# Designing a minibinder against phosphoribosylglycinamide formyltransferase 1

The target is phosphoribosylglycinamide formyltransferase 1 from Bacteroidota.

Target sequence: MTTPIVLAVMLSGKGSNAKNLILRSIEESDLFIGLIVSTRPNEELEHFCRDRKIPFKCISPWDSFLALQFLQDHAVHYVILAGFLKKITPEILQAFPKRILNLHPSLLPKYGGKGMFGIHVHRKVLENRESESGITIHLVNEAYDEGKILAQFSCFVSPEDSAESLEKKIQQLEMAHFPEVVFRYCKASFKC

Starting binder sequence: SEFDGFERLLKKMTEKAGKSHLYLYAQKEAKRRGVSPEKWKEFEEQFETANVEEGFELFKKLMQ

This is the structural model for those sequences.
């Protein structure tokens, strides 16, 4: 028997990427999602986790020391950020060196930084008449959206796109690619 | 035996997380070892009401 890799997902939104990670992890023999941490109440995701025996924690208002305690208590090896809107604090960074991954809905370095989240990114892309957009999966360091890029995936942006249609294109990239990149990185960097 | 060091690891994992992590790990091992759906269903039913110690014994039995 081998030591399993334990992932936590931290989020602030509806949790579509968290659900996708959980579902895609079913096919992975060497890892599991062992903790979900939400910065807001999320009844639907909580039921989804309970049905699957996955611990779910809501921390509202956000408390990074309590979050770190939950991560350590659940023997978490990797922290996956998916729509997480709070800043990662030094104590969490120090506890998980090179083990915090983030998903950003743009082709970084474009459209990164404070305030660039969710549909606001897509509106800005359209405002600037970009011909392409995409997603970036990267390691987290002390600055927003500035850690090592692990992968990027692009899509075309049509002049006819709305923020909502572009968001759907981006969500399709996220659903298709985020779990594979996360699981590949965790397995490749984990020492057993 | 393969359970000795592993049991210590799982005990640490379940001290705070409860039996949830034992269940999640058992699910992975059952899939990896090709445990039949019938044996898995029996395990799930017994595990639902088991405490952590009983859960470890059920897991060891499932792996045999």
């Amino acid at each position: 028997m081998t030591t399993p890799i334990v992932l936590a997902v931290m989020l602030s939104g509806k949790g579509s990427n968290a659900k996708n990670l959980i579902l895609r992890s079913i096919e992975e023999s060497d890892l599991f999602i062992g903790l979900i941490v939400s910065t807001r109440p999320n009844e639907e995701l909580e039921h989804f986790c309970r049905d699957r025996k996955i611990p779910f924690k809501c921390i509202s208002p956000w408390d990074s020391f309590l979050a770190l305690q939950f991560l350590q208590d659940h023997a978490v090896h990797y922290v996956i950020l998916a729509g997480f809107l709070k800043k990662i604090t030094p104590e969490i960074l120090q506890a998980f060196p090179k083990r915090i991954l983030n998903l950003h809905p743009s082709l970084l370095p474009k459209y990164g930084g404070k305030g660039m989240f969710g549909i606001h990114v897509h509106r800005k892309v359209l405002e600037n008449r970009e011909s392409e957009s995409g997603i970036t999966i990267h390691l987290v360091n002390e600055a927003y959206d500035e850690g090592k890029i692990l992968a990027q995936f692009s899509c075309f942006v049509s002049p006819e796109d709305s923020a909502e249609s572009l968001e759907k294109k981006i969500q399709q990239l996220e659903m298709a690619h985020f779990p594979e990149v996360v699981f590949r990185y965790c397995k490749a960097s984990f020492k057993c | 035996s393969e359970f000795d060091g592993f049991e210590r690891l799982l005990k640490k994992m379940t001290e705070k997380a409860g039996k949830s992590h034992l269940y999640l790990y058992a699910q992975k091992e059952a899939k990896r070892r090709g445990v039949s759906p019938e044996k898995w269903k029996e395990f799930e039913e017994q595990f639902e009401t088991a405490n952590v110690e009983e859960g470890f014994e059920l897991f060891k039995k499932l792996m045999q």

All structures and binding changes described here are computed predictions, not laboratory measurements.

## F6A/Y25F/K28A

In the starting binder, Phe6 (helix 1) rests on target Met1. On helix 2, Tyr25 touches target Met1, Pro4 and Phe32 and hydrogen-bonds to the Thr2 backbone. Binder Lys28 lies against target Phe32 and hydrogen-bonds to the backbone of Ser25, Glu28 and Leu31.

The variant is predicted to match the starting design, which remains the current lead. Phe25 keeps target Pro4 and Phe32, but both alanines only graze the target. The lost hydrogen bonds leave the tie unexplained.

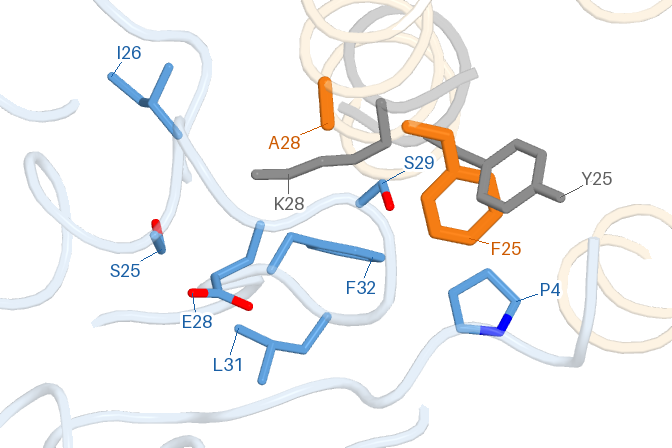
Y25F and K28A near target Pro4, Glu28 and Phe32, with old side chains gray, new ones orange and target residues blue. These views use one predicted model apiece and draw its polar contacts as dashes; the description keeps to bonds found in a majority of the models.

## H21F/F47L/V52L

Binder His21 (helix 2) touches target Phe32, Gly34 and His74 and hydrogen-bonds to the Gly34 backbone. Phe47 (helix 3) and Val52 (helix 4) have no lasting target contacts.

With these substitutions, predicted binding appears greatly enhanced, and the variant becomes the current lead. Phe21 settles against target Val6, Phe32 and Ala75, while both leucines stay off the interface. Hydrophobic packing or a better-fitting binder core could contribute, but no single substitution can be credited.

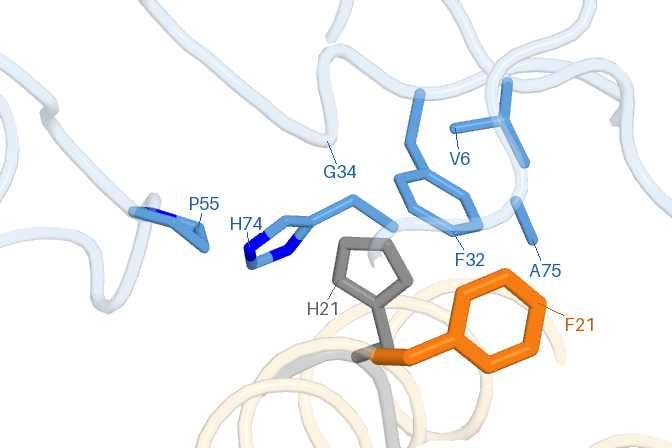
H21F among target Val6, Phe32, Gly34 and Ala75.

## L9V/K39E

Binder Leu9 (helix 1) just brushes target Ala75, and Lys39 (helix 3) makes no consistent contact.

In predicted binding, the current lead has a large advantage. Neither new residue engages the target, and binder Met13 loses target His74. Valine favors helices less than leucine and K39E reverses a charge, so the damage may be indirect.

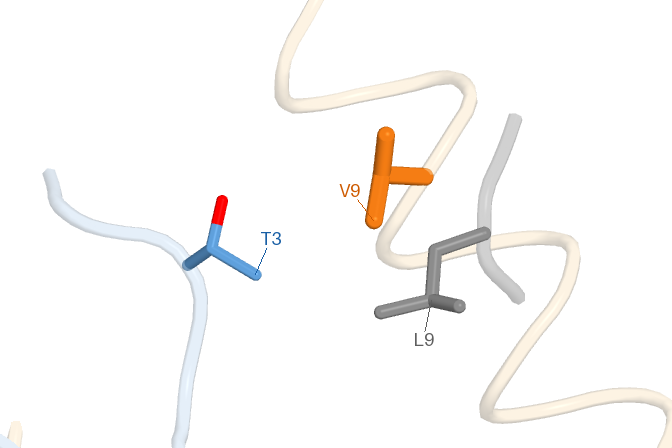
L9V near target Thr3, with the old binder laid onto the new pose.

## L24Y/F59I

Binder Leu24 (helix 2) sits against target Phe32 and Ile54, and Phe59 (helix 4) against target Met1.

The variant shows sharply reduced predicted binding. It cannot be placed confidently on the target, so contacts offer no explanation.

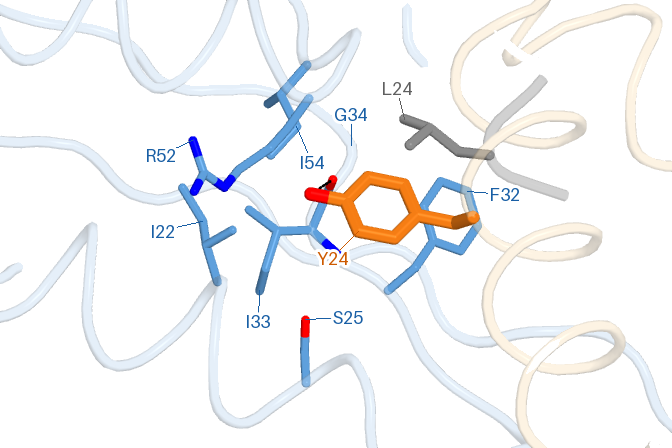
L24Y near target Phe32, Ile33 and Ile54.

## G5P/F6L

In binder helix 1, Gly5 has no lasting target contact, while Phe6 touches target Met1.

The predicted outcome is a gain, and both substitutions join the current lead. Neither new residue holds the target steadily, but binder Leu9 now packs against target Ala75, while Phe59 leaves Met1. Proline often suits the start of a helix and may steady this one, though the pair's effects cannot be separated.

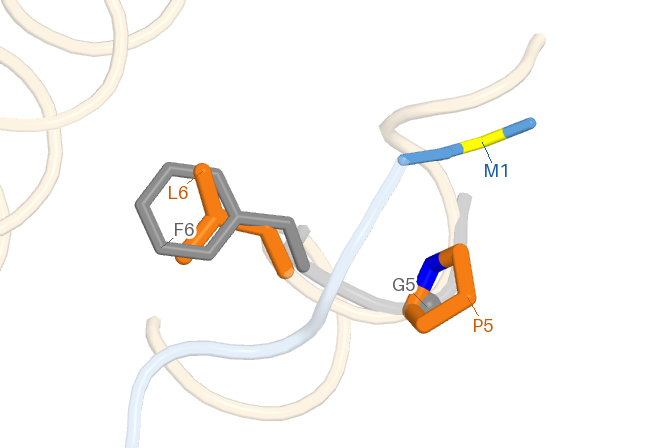
G5P and F6L near target Met1.

## L24Y/Y25F

On binder helix 2, Leu24 now contacts target Phe32, and Tyr25 contacts target Pro4.

With this pair, the binder is predicted to hold the target about as firmly, and the current lead stays. Tyr24 reaches target Phe32, Ile33 and Ile54, and Phe25 covers Met1, Pro4 and Phe32. Binder Leu9 and Phe21 both lose target Ala75, which may offset the added packing.

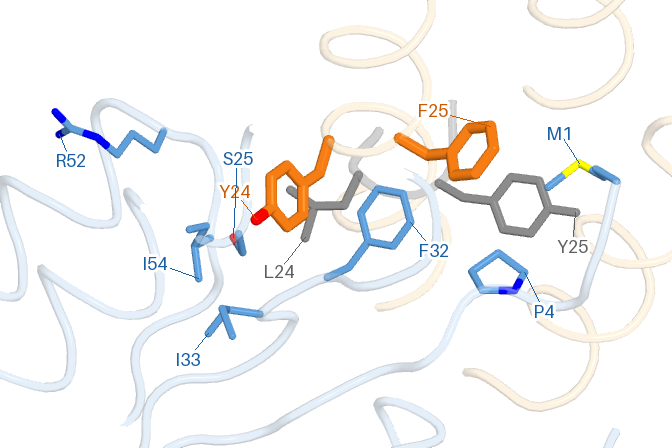
L24Y and Y25F near target Pro4, Phe32, Ile33 and Ile54.

## L24Y/E48D

Binder Leu24 rests on target Phe32, and Glu48 (helix 3) forms a salt bridge with target Lys53.

This variant is predicted to underperform the current lead badly. Asp48 keeps the bridge, but the pose shifts: Tyr24 hydrogen-bonds to the target's Ser25 backbone, and packing on target Pro55 and Ala75 disappears. Since Tyr24 is tolerated alongside Phe25, its effect seems to depend on accompanying substitutions.

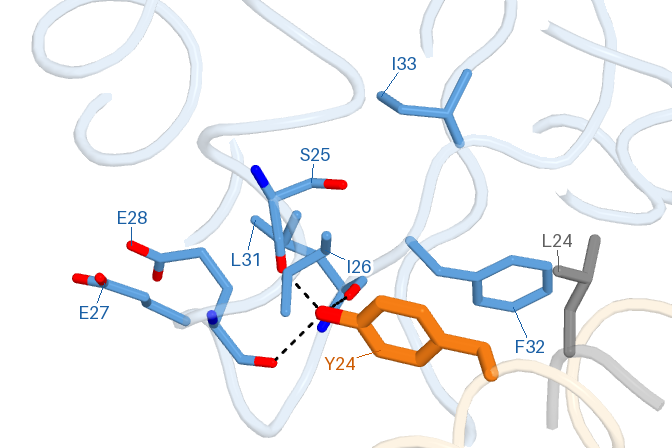
L24Y near target Ser25, Leu31 and Phe32.

## L9F/K28H

Binder Leu9 packs against target Ala75, and Lys28 bonds to backbone at target Ser25, Glu28 and Leu31.

Predicted binding appears greatly diminished. Phe9 retains target Ala75, while His28 touches Pro4, Asp30 and Phe32 and bonds to the Ser29 backbone instead. Histidine probably cannot mimic lysine's long, charged reach, although the bulkier Phe9 may also contribute.

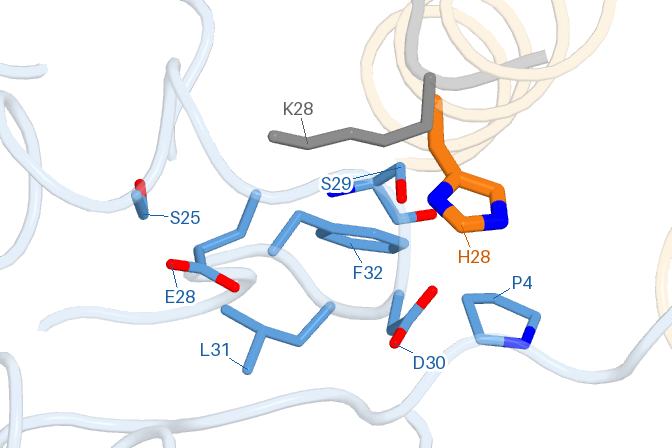
K28H near target Ser25, Glu28, Ser29 and Phe32.

## A17I

Binder Ala17 (helix 2) lies against target His74.

Predicted binding strongly favors the current lead. Ile17 touches target His74 and Ala75, but binder Leu9, Met13 and Phe21 lose target Ala75, His74 and Val6, respectively. The branched side chain seems to wedge its neighbors away from a snug fit.

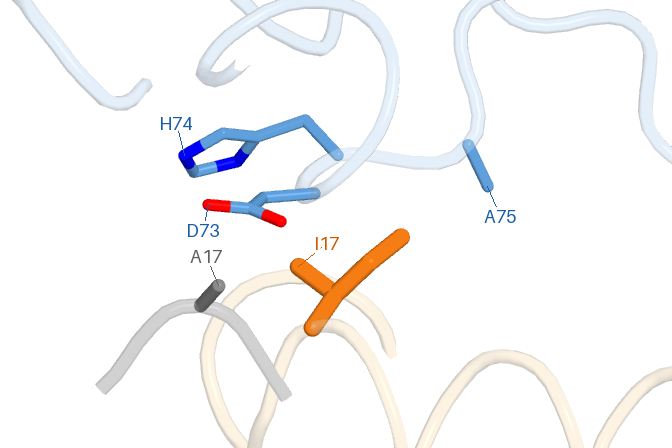
A17I beside target Asp73, His74 and Ala75.

## E2D/A17F

Glu2, in the binder's opening loop, grazes target Met1, and Ala17 contacts target His74.

The variant shows much weaker predicted binding, with no reliable placement on the target. Crowding at position 17 would agree with the isoleucine result, but E2D cannot be ruled out.

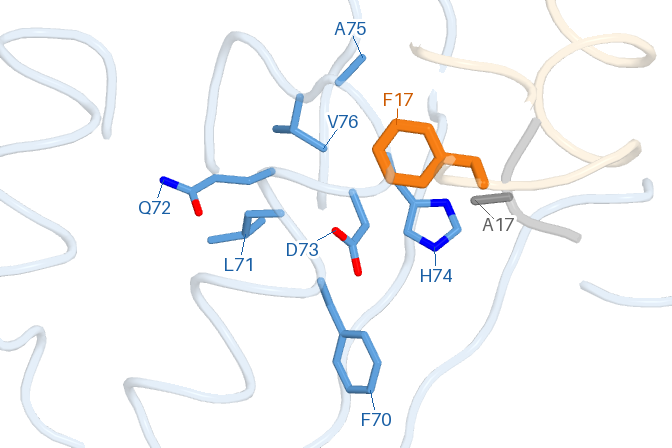
A17F near target Asp73, His74 and Ala75, with the variant laid onto the earlier design's pose.

## F21H

Binder Phe21 contacts target Val6, Phe32 and Ala75, and this substitution restores the starting histidine.

The predicted outcome is a wash, so the current lead keeps Phe21. His21 regains target Gly34 and His74, including the Gly34 backbone hydrogen bond, which may compensate for lost hydrophobic packing. The tie cautions against crediting Phe21 alone for the gain from H21F/F47L/V52L.

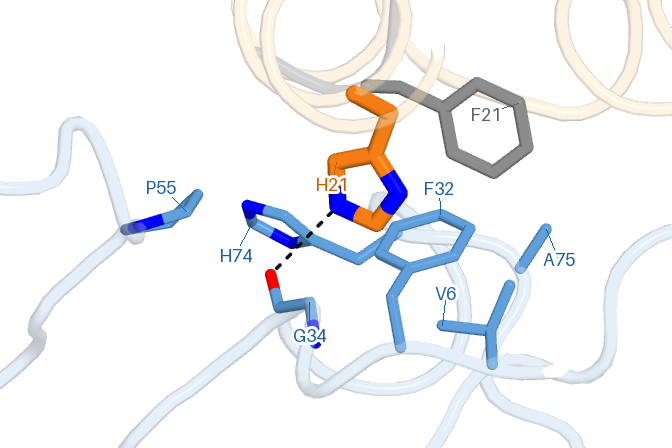
F21H among target Val6, Phe32, Gly34 and His74.

## A17P/S20T/F21W

Along binder helix 2, Ala17 touches target His74, Ser20 touches Pro55, and Phe21 touches Val6, Phe32 and Ala75.

With these substitutions, the binder is predicted to hold the target far less firmly. Pro17 and Thr20 keep the same partners, while Trp21 exchanges target Ala75 for Gly34 and binder Leu24 loses target Phe32. Proline's rigidity or tryptophan's bulk may disturb the helix's fit.

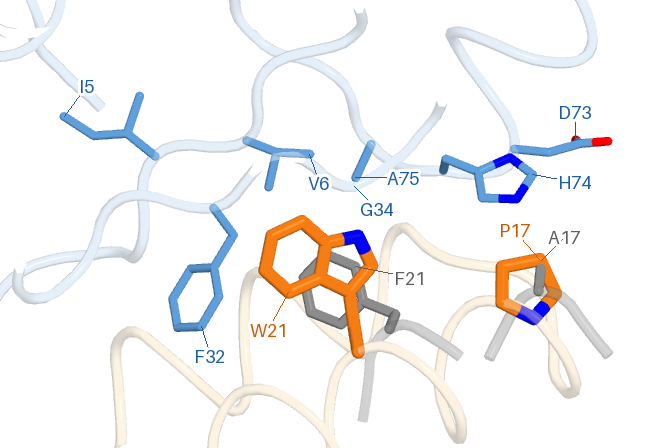
A17P and F21W near target Val6, Phe32, Gly34 and His74.

## L24H/Y25R

Binder Leu24 and Tyr25 cover target Phe32 and Pro4, respectively.

The variant is predicted to fall far short of the current lead. His24 hydrogen-bonds to the backbone of target Arg52 and Lys53. Arg25 touches target Phe32, bonds to the Ser29 backbone and pairs with Asp30, while binder Glu48 loses its salt bridge. The new polar contacts apparently make a poor trade on this hydrophobic patch.

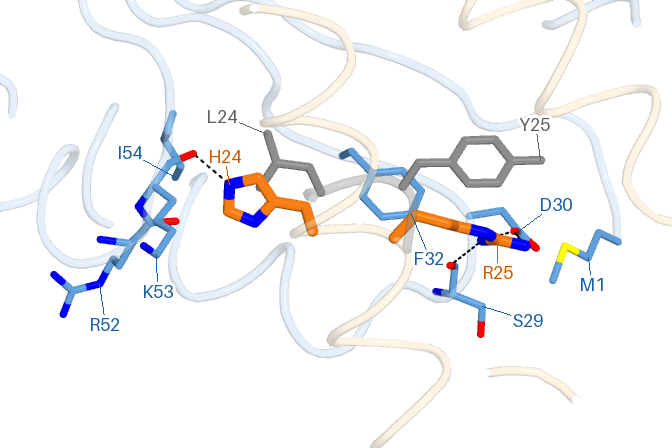
L24H and Y25R near target Asp30, Phe32, Arg52 and Lys53.

## Y23P

Binder Tyr23, within helix 2, leans on target Lys53.

In the presence of Y23P, predicted binding appears severely diminished, and no dependable pose emerges. Proline removes the aromatic ring and cannot donate a backbone hydrogen bond, so it probably disrupts the main binding helix.

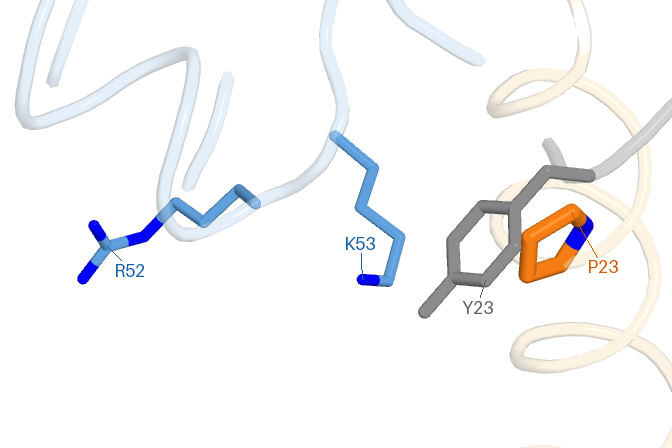
Y23P near target Arg52 and Lys53.

## K28A

Binder Lys28 lies on target Phe32 and bonds to the backbone of Ser25, Glu28 and Leu31.

The predicted advantage goes to the current lead by a wide margin. Ala28 only skims target Ser29 and Leu31, suggesting that the lysine anchors this design. K28A is tolerated in the starting binder alongside F6A/Y25F, however, so its cost depends on context.

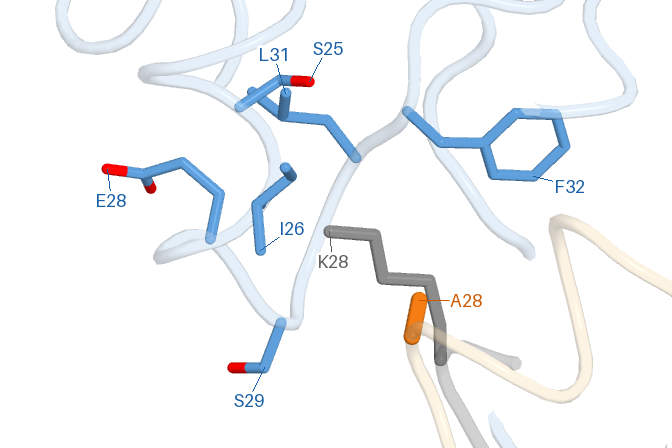
K28A near target Ser25, Glu28, Leu31 and Phe32.

## F21P

Binder Phe21 occupies the patch formed by target Val6, Phe32 and Ala75.

The F21P variant shows greatly reduced predicted binding, and its placement is uncertain. Unlike histidine, proline probably both leaves this patch uncovered and distorts helix 2.

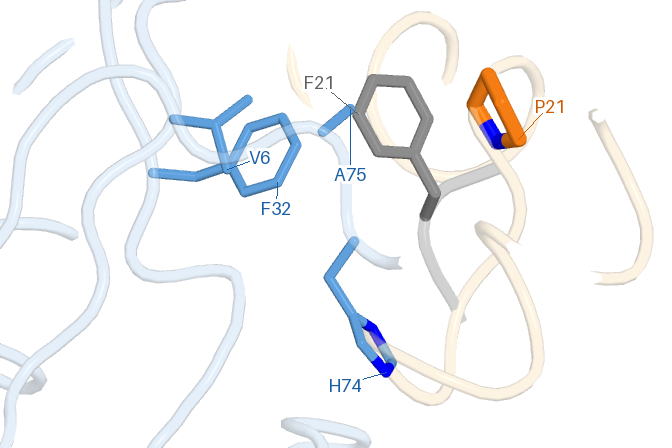
F21P near target Val6, Phe32 and Ala75, with the variant laid onto the earlier design's pose.

## A17D/L24A/K28I

On binder helix 2, Ala17 meets target His74, Leu24 meets Phe32, and Lys28 bonds to backbone at target Ser25, Glu28 and Leu31.

The predicted outcome is a large loss. Asp17 gains a salt bridge with target Lys57 and a hydrogen bond to His74, and Ala24 still touches Phe32. Ile28 contacts target Pro4 and Ser29 but cannot supply lysine's hydrogen bonds. That is a plausible cause, though all three substitutions could contribute.

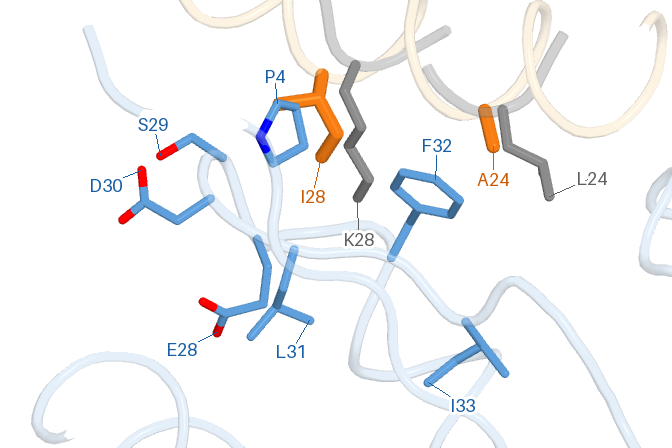
L24A and K28I near target Pro4, Ser29 and Phe32.

## K16E

Binder Lys16 (helix 2) sits close to target Lys57, another positive charge.

With K16E, the binder is predicted to hold the target more firmly, and the substitution is kept. Glu16 makes no lasting contact, so relief of repulsion is the likeliest reason. Packing also adjusts, with binder Pro5 meeting target Thr2 and Thr3, and Leu9 moving from target Ala75 to Pro4.

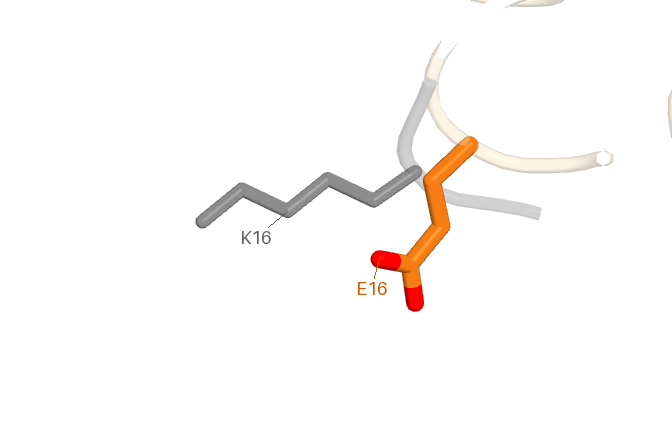
K16E, with no target residue close enough to be drawn.

## What the target wants from a binder

The best design carries G5P/F6L/K16E/H21F/F47L/V52L. Its modelled interface is confident, and it is predicted to bind far better than the starting design.

Final binder sequence: SEFDPLERLLKKMTEEAGKSFLYLYAQKEAKRRGVSPEKWKEFEEQLETANLEEGFELFKKLMQ

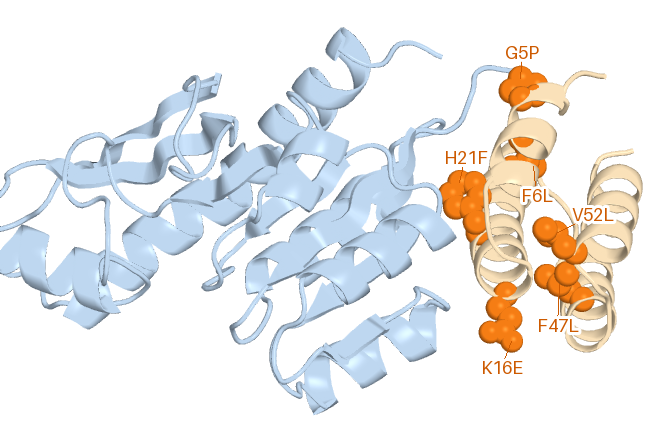
The final complex, with the target pale blue, the binder pale orange and side chains that differ from the start as orange spheres.

The predictions favor an intact helix 2 as the core of the interface. Binder positions 21 and 25 suit aromatic rings over the target's Pro4, Val6 and Phe32 patch: phenylalanine or histidine at 21, and tyrosine or perhaps phenylalanine at 25. Binder Ser20 meets target Pro55, while Tyr23 and Leu24 cover target Lys53 and Ile54. Leucine is the safer choice at 24, where tyrosine gives mixed results.

Beyond that patch, the predictions favor lysine at binder position 28 to reach the backbone of target Ser25, Glu28 and Leu31, a small alanine at 17 against target His74, and glutamate over lysine at 16 near target Lys57. Binder Pro5 and Leu9 accompany the best fit against the target's N-terminal loop.

The predictions disfavor proline within helix 2, bulk at position 17, and polar replacement of positions 24 and 25 together. Extra contacts alone do not reliably improve predicted binding.